# Editing a nanobody against the PRC barrel of RimM

A protein surface that mixes acidic, polar and oily groups poses a chemical problem: a binder must cover the nonpolar parts while replacing the hydrogen bonds that buried polar groups once made with water. Our example is the PRC barrel domain of ribosome maturation factor RimM from Syntrophus aciditrophicus, and we compare a ranked series of nanobody variants against it. All structures and changes in binding are computed, and none is confirmed by measurement.

Target sequence: GDEYYWRDLMGLQVVTEEGRFLGRIESIFPTGSNDVYVCAGGSREILLPAISDVILKIDLDKKEMVVRLLPGL

Starting nanobody: ELQLVESGGGLVQAGGSLTVSCAASGFSVSTVDTHWSRQAPGKERELVATILGNTIKMYADTVKGRFTISRDNAKNTLYLQMNSLKPEDTAMYYCARRNPSEVGGWYWGQGTQVTVSG

Computed backbone of the complex, before any changes:
Amino acid sequence: GDEYYWRDLMGLQVVTEEGRFLGRIESIFPTGSNDVYVCAGGSREILLPAISDVILKIDLDKKEMVVRLLPGL
Amino acid sequence: ELQLVESGGGLVQAGGSLTVSCAASGFSVSTVDTHWSRQAPGKERELVATILGNTIKMYADTVKGRFTISRDNAKNTLYLQMNSLKPEDTAMYYCARRNPSEVGGWYWGQGTQVTVSG
């Protein structure tokens, strides 16, 4: 289903809605509020907040996370 | 006025189950990212579970397989079902949402105490 654990997100390919590869989830920085996912291995390191405006879809069978880059990411 | 009111905490034996609730007002739980966090005495507040407005659910590894976040949109209420409870789950449990009017800001409830004995 659409339930995920932090361990399950490690190593997922991170792509945009258009399919552009951004990197892979290399670590998760937990906070007292929302998590921040470190996406690395692409053209730059991107810190992705775990919020619905950013995290659009997770597909563990494809090992893929679809994200939307908000201004300033 | 935005409010989050937790309830349902109590004393439970290890291995037992408990559901805590968070009644929300001033916003709809169906469209807003909401979270459960907990804080044990002397420890930092820990994010436990998240349900995003697009229905994706995420959980901390420490509660793997034991906790379920859900919501009832008609009652505007967020739930955390906790099974197979351990003494280390003892904490004050808070529901929360982001405050979009303030950078780094959050709305928190007053919390509900869960104590796991044995």
């Amino acid at each position: 289903g659409d339930e995920y654990y932090w361990r399950d997100l490690m190593g997922l390919q991170v792509v945009t809605e258009e399919g552009r590869f951004l990197g892979r989830i290399e670590s998760i920085f937990p906070t007292g509020s929302n998590d921040v996912y470190v996406c690395a291995g692409g053209s730059r390191e991107i810190l992705l907040p775990a919020i619905s405006d950013v995290i659009l879809k997770i597909d563990l069978d494809k090992k893929e996370m679809v994200v939307r880059l908000l201004p300033g990411l | 006025e935005l409010q989050l009111v937790e309830s349902g905490g109590g004393l439970v034996q290890a291995g037992g189950s408990l559901t805590v609730s968070c009644a929300a007002s001033g916003f709809s739980v169906s469209t807003v990212d909401t979270h459960w966090s907990r804080q044990a005495p002397g420890k930092e507040r820990e994010l436990v579970a998240t349900i995003l407005g697009n229905t994706i659910k995420m959980y901390a590894d420490t509660v793997k397989g034991r906790f379920t976040i859900s919501r009832d949109n008609a009652k505007n209420t967020l739930y955390l079902q906790m099974n197979s409870l351990k003494p280390e789950d003892t904490a004050m449990y808070y529901c929360a949402r982001r405050n979009p009017s303030e950078v780094g800001g959050w709305y928190w409830g007053q919390g509900t105490q869960v104590t796991v004995s044995g």

Numbering runs sequentially along each chain and follows no antibody scheme. Each round edits the parent, meaning the best design so far.

## Round 1: G53Q

G53 lies in the binder's CDR2. Its contacts are unknown because the starting design cannot be placed reliably on the target. G53Q is predicted to weaken binding. The variant's placement is also uncertain, so contacts offer no explanation.

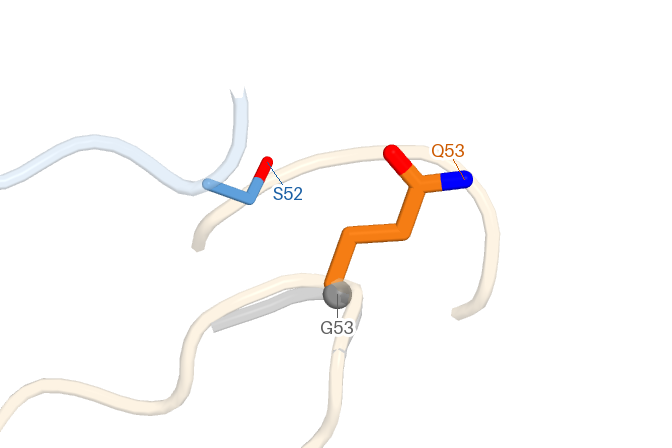
G53Q near target S52, with the old residue gray, the new one orange and the target blue. These views use one predicted model apiece and draw its polar contacts as dashes; the text follows the consensus of the predictions, so the two can differ.

## Round 2: D33L

Binder D33, in CDR1, likewise has no assignable partners. Due to D33L, the modelled interaction is undermined. No dependable pose emerges, though the loss of a polar group may matter.

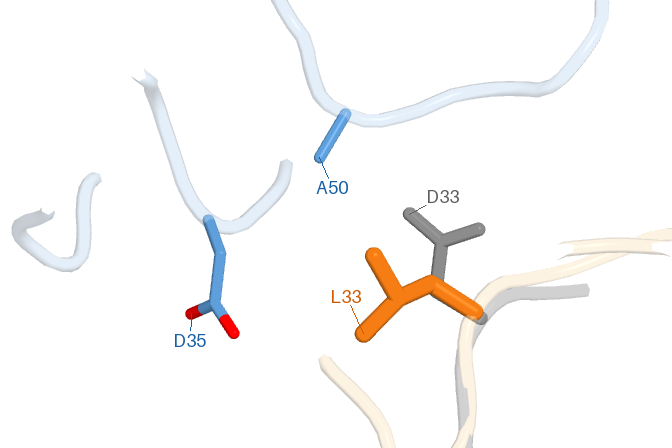
D33L near target D35 and A50, with the parent overlaid on the new pose.

## Round 3: D33I

The same aspartate now becomes isoleucine. If the binder undergoes D33I, its complex is expected to form less readily. Placement remains unresolved, but both results suggest that this position prefers aspartate to a hydrocarbon.

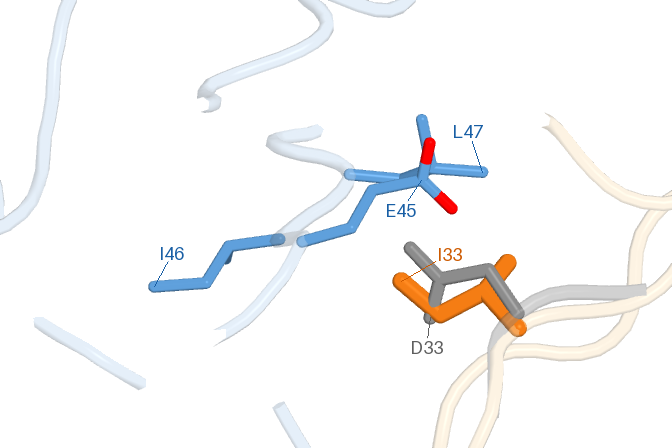
D33I near target E45, I46 and L47, with the parent overlaid on the new pose.

## Round 4: G104Y

G104, in the binder's CDR3, has no side chain and no established contacts. G104Y greatly strengthens predicted binding. The complex now has a defined pose, with Y104 resting against target N34 and its backbone hydrogen bonding to target S33. The ring probably supplies packing surface that glycine lacks. This variant becomes the parent.

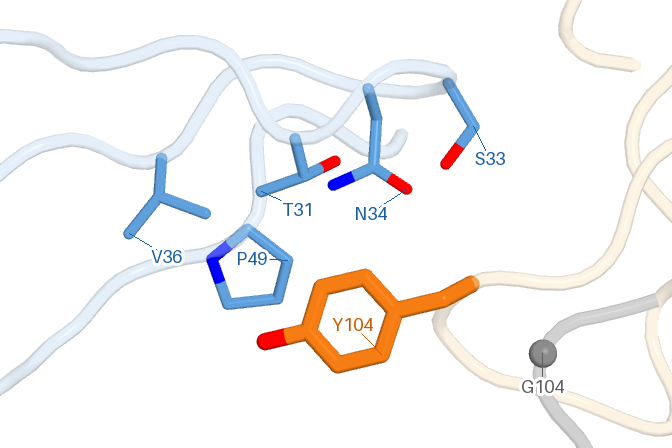
G104Y among target T31, S33, N34, V36 and P49, with the earlier binder overlaid on the new pose.

## Round 5: Y59F

Y59, in CDR2, lies against target E3 and Y5 and pairs its backbone with target Y4 and W6. With Y59F, the computed interaction is essentially undisturbed. The packing and the Y4 bond survive, although the W6 bond and some contacts elsewhere disappear. The ring seems more important than its hydroxyl. The parent keeps tyrosine.

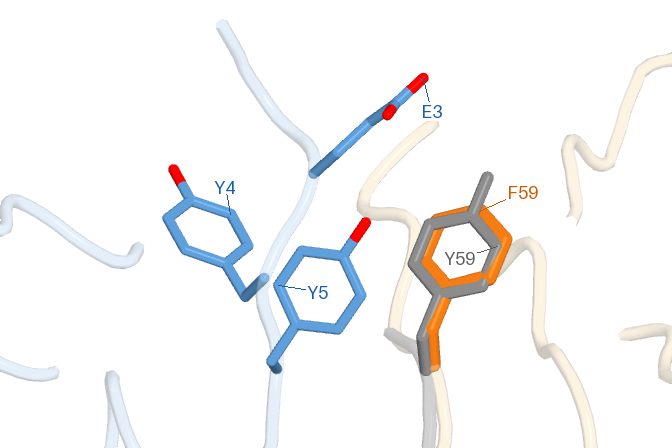
Y59F beside target E3, Y4 and Y5.

## Round 6: N54Y

N54, in CDR2, hydrogen bonds to the backbone of target I55. If the binder undergoes N54Y, the complex is predicted to form about as readily. Tyrosine finds no lasting partner, while binder L52 gains contact with target A50 and I55 and other contacts lapse. Gains and losses may cancel, and the parent stands.

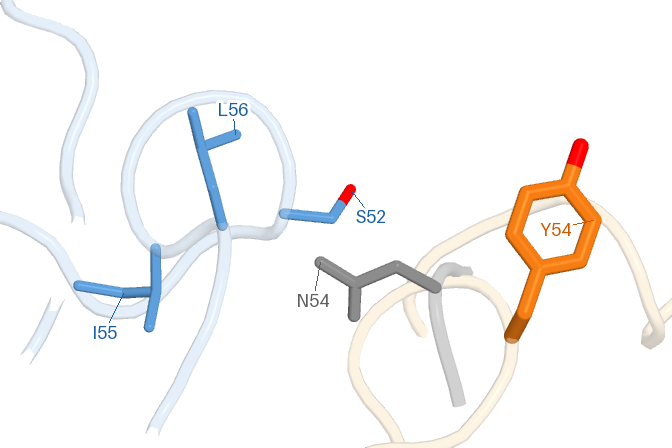
N54Y near target S52, I55 and L56.

## Round 7: L52F and K57H

In CDR2, L52 touches target I51 and S52, while K57 pairs its backbone with target D2 and Y4 and forms a salt bridge with target E3. Together, L52F and K57H sharply weaken predicted binding. The binder can no longer be placed reliably. Crowding by phenylalanine or loss of the lysine's charge could be responsible.

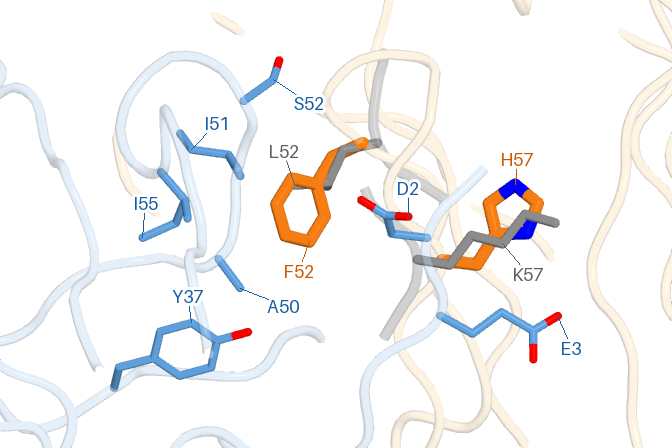
L52F and K57H with target D2, E3, Y37, A50, I51, S52 and I55.

## Round 8: N54I

We return to binder N54 and its bond to target I55. Under N54I, the modelled interaction is largely undisturbed. Isoleucine makes no persistent contact, and binder L52 again reaches target A50 and I55. The asparagine's hydrogen bond appears dispensable, though the parent retains it.

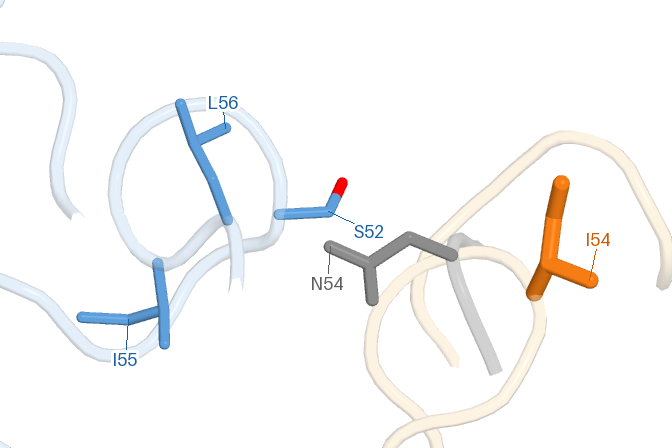
N54I near target S52, I55 and L56.

## Round 9: T55S and W106Y

T55, in CDR2, grazes target D2. W106, in CDR3, covers target S33 and N34 and hydrogen bonds to the latter. If the binder undergoes T55S and W106Y, the complex is expected to form far more readily.

Both new residues keep the old contacts. Elsewhere, binder V103 gains target I51 and binder Y104 gains target T31 and V36, while hydrogen bonds to target S33 are lost. A smaller ring at 106 may let CDR3 settle closer, but neither edit is tested alone. Both carry forward.

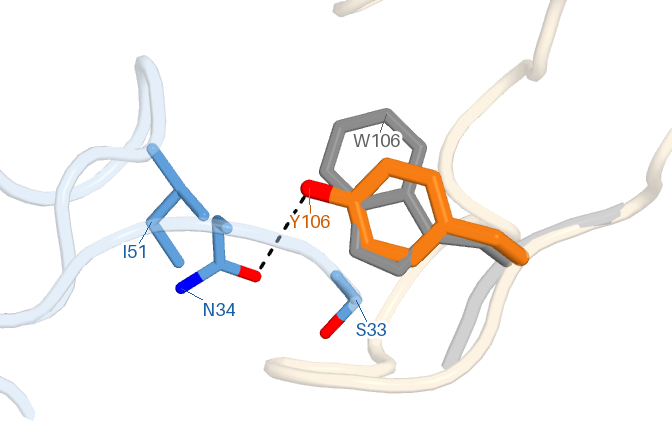
W106Y beside target S33, N34 and I51.

## Round 10: S101A and Y106W

In CDR3, S101 has no regular partner, and Y106 sits on target S33 and N34. S101A with Y106W weakens computed binding. Alanine stays out of contact and tryptophan keeps the local interactions, but the packing just gained by binder V103 and Y104 vanishes. This fits a preference for tyrosine at 106, although S101A may contribute.

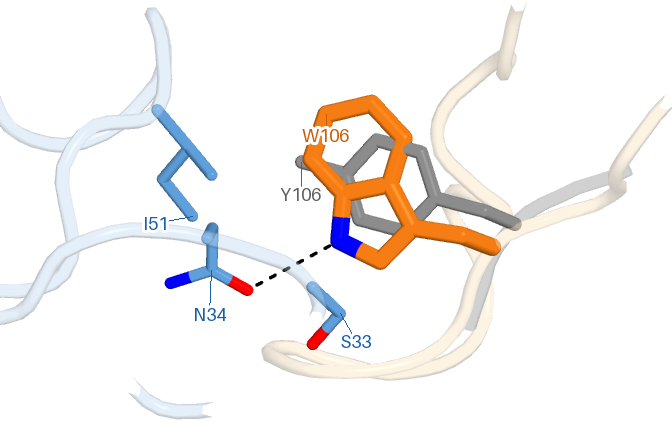
Y106W beside target S33, N34 and I51.

## Round 11: L52V

Binder L52 leans on target I51 and S52. Due to L52V, the predicted interaction is severely undermined. Valine touches both and adds target A50, yet binder N54, V103 and Y104 each lose contacts. The shorter, beta-branched side chain may shift how the binder sits, so touching more residues need not mean fitting better.

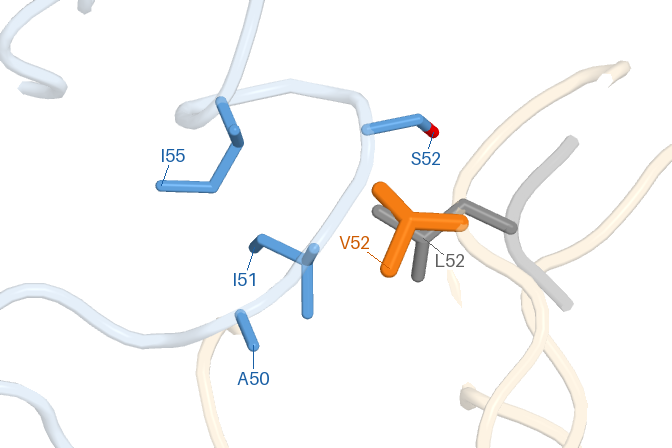
L52V among target A50, I51, S52 and I55.

## Round 12: K57L and Y106S

Binder K57 runs along target D2, E3 and Y4, and binder Y106 covers target S33 and N34. With K57L and Y106S, the complex is predicted to form much less readily. Leucine preserves the backbone pairing and packing, whereas serine offers only a hydrogen bond to target S33. Losing the ring is a plausible cause, as is removing a positive charge beside acidic residues.

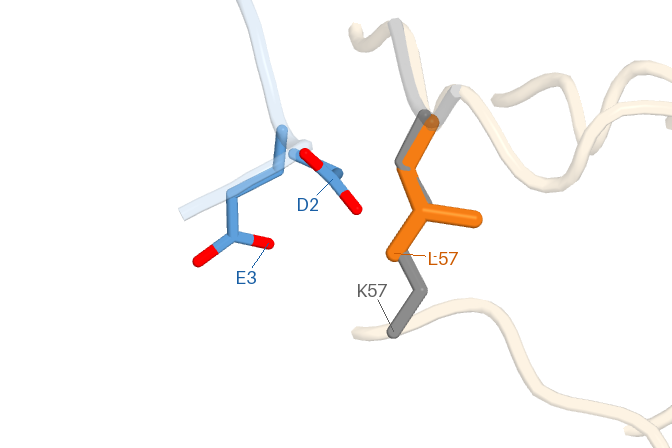
K57L beside target D2 and E3.

## Round 13: R98L and Y104F

In CDR3, R98 contacts target I51 and forms a salt bridge with target D53, while Y104 nestles among target T31, N34, V36 and P49. R98L with Y104F greatly weakens modelled binding. Leucine lies against target S33 and N34, and binder F104 and V103 disengage. The salt bridge, the hydroxyl or both may help position the loop.

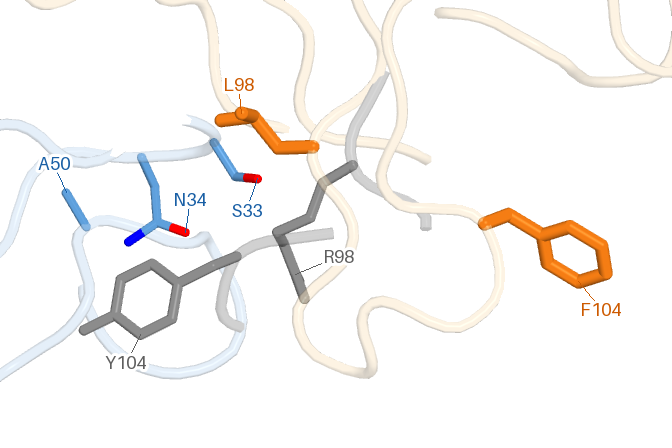
R98L and Y104F near target S33, N34 and A50, with the parent overlaid on the new pose.

## Round 14: H35R

H35, in CDR1, only brushes target S33. Due to H35R, the computed interaction is undermined. Arginine forms a salt bridge with target D35, but binder V103 loses target I51 and binder Y104 loses target T31. The new ion pair apparently fails to repay the disturbed packing.

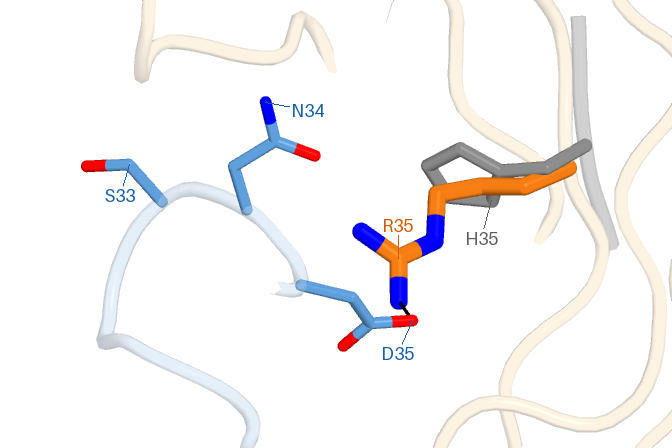
H35R beside target S33, N34 and D35.

## Round 15: K57R and R98V

Binder K57 pairs with the target backbone around E3, and binder R98 engages target I51 and D53. If the binder undergoes K57R and R98V, the complex is expected to form far less readily. R57 adds a salt bridge to target E3, but V98 loses the one to target D53, and other CDR3 contacts thin out. As in round 13, suspicion falls on losing R98, though neither round isolates it.

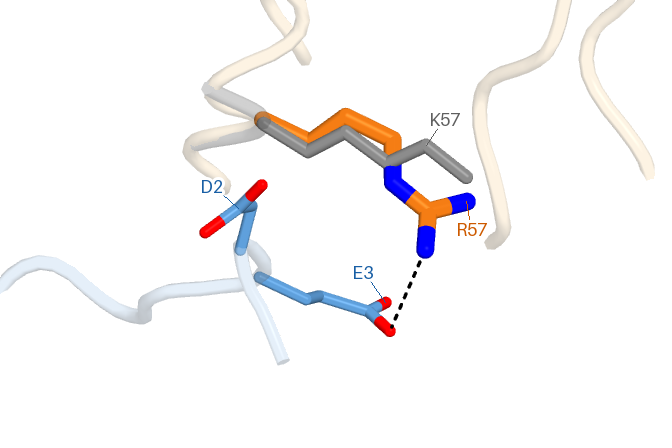
K57R beside target D2 and E3.

## Round 16: V103I and Y104W

In CDR3, V103 rests on target P49 and I51, and Y104 on target T31, N34, V36 and P49. V103I with Y104W weakens predicted binding by a wide margin. Isoleucine trades target I51 for L70, and tryptophan loses target T31. Together, the larger side chains may overfill this patch.

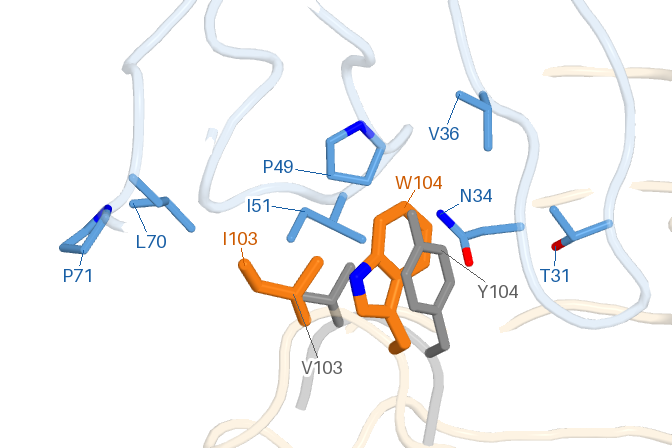
V103I and Y104W among target T31, N34, V36, P49, I51, L70 and P71.

## Round 17: M58L

M58, in CDR2, touches target A50. Due to M58L, the modelled interaction is reinforced. Leucine instead meets target Y4, whose backbone already pairs with binder K57 and Y59. A less flexible hydrophobic side chain may steady that pairing. The edit joins the parent.

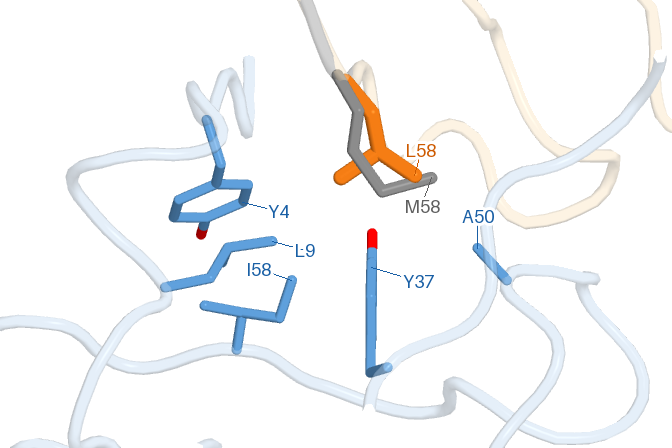
M58L among target Y4, L9, Y37, A50 and I58.

## Round 18: Y104L

Binder Y104 still spans target T31, N34, V36 and P49. After Y104L, the complex is predicted to form much less readily. Leucine only skims target N34 and P49, and binder V103 loses its packing too. Hydrophobicity alone seems unable to replace tyrosine's reach and flat shape.

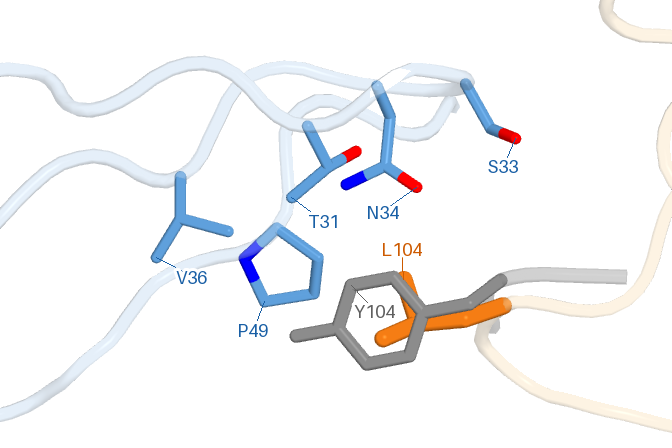
Y104L among target T31, S33, N34, V36 and P49.

## What this target wants

The best design comes from round 17 and carries T55S, M58L, G104Y and W106Y. Its predicted binding is far better than that of the start, and its interface is modelled with confidence.

Final nanobody: ELQLVESGGGLVQAGGSLTVSCAASGFSVSTVDTHWSRQAPGKERELVATILGNSIKLYADTVKGRFTISRDNAKNTLYLQMNSLKPEDTAMYYCARRNPSEVYGYYWGQGTQVTVSG

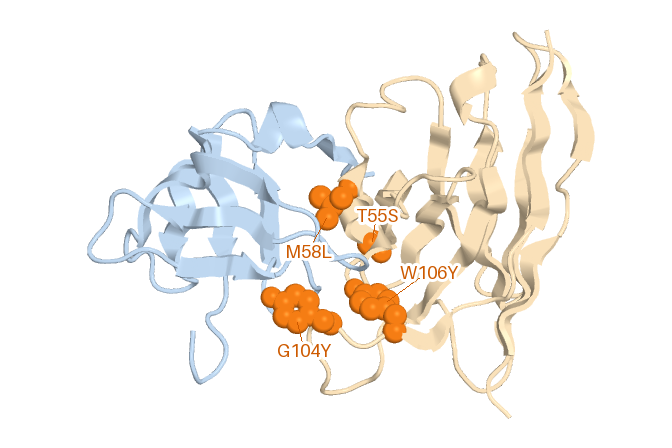
The final complex, with the target pale blue, the binder pale orange and side chains that differ from the start as orange spheres.

The predictions favor a CDR3 fitted closely to the target loops around N34 and I51. Tyrosine at binder position 104 has the clearest support. Paired edits also point, less firmly, to a compact valine at 103, tyrosine at 106 and an arginine at 98 that reaches target D53.

In CDR2, they favor backbone pairing of binder K57 and Y59 with target D2, Y4 and W6, supported by leucines at binder positions 52 and 58 and an aromatic ring at 59. Position 54 is tolerant. In the final model, binder D33 also hydrogen bonds to target S52, and framework D61 forms a salt bridge with target R7.

The predictions argue against aliphatic residues at binder positions 33 and 104, glutamine at 53, valine at 52, and enlarging 103 and 104 together. They also disfavor gaining a salt bridge at the expense of CDR3 packing, as arginine at 35 does.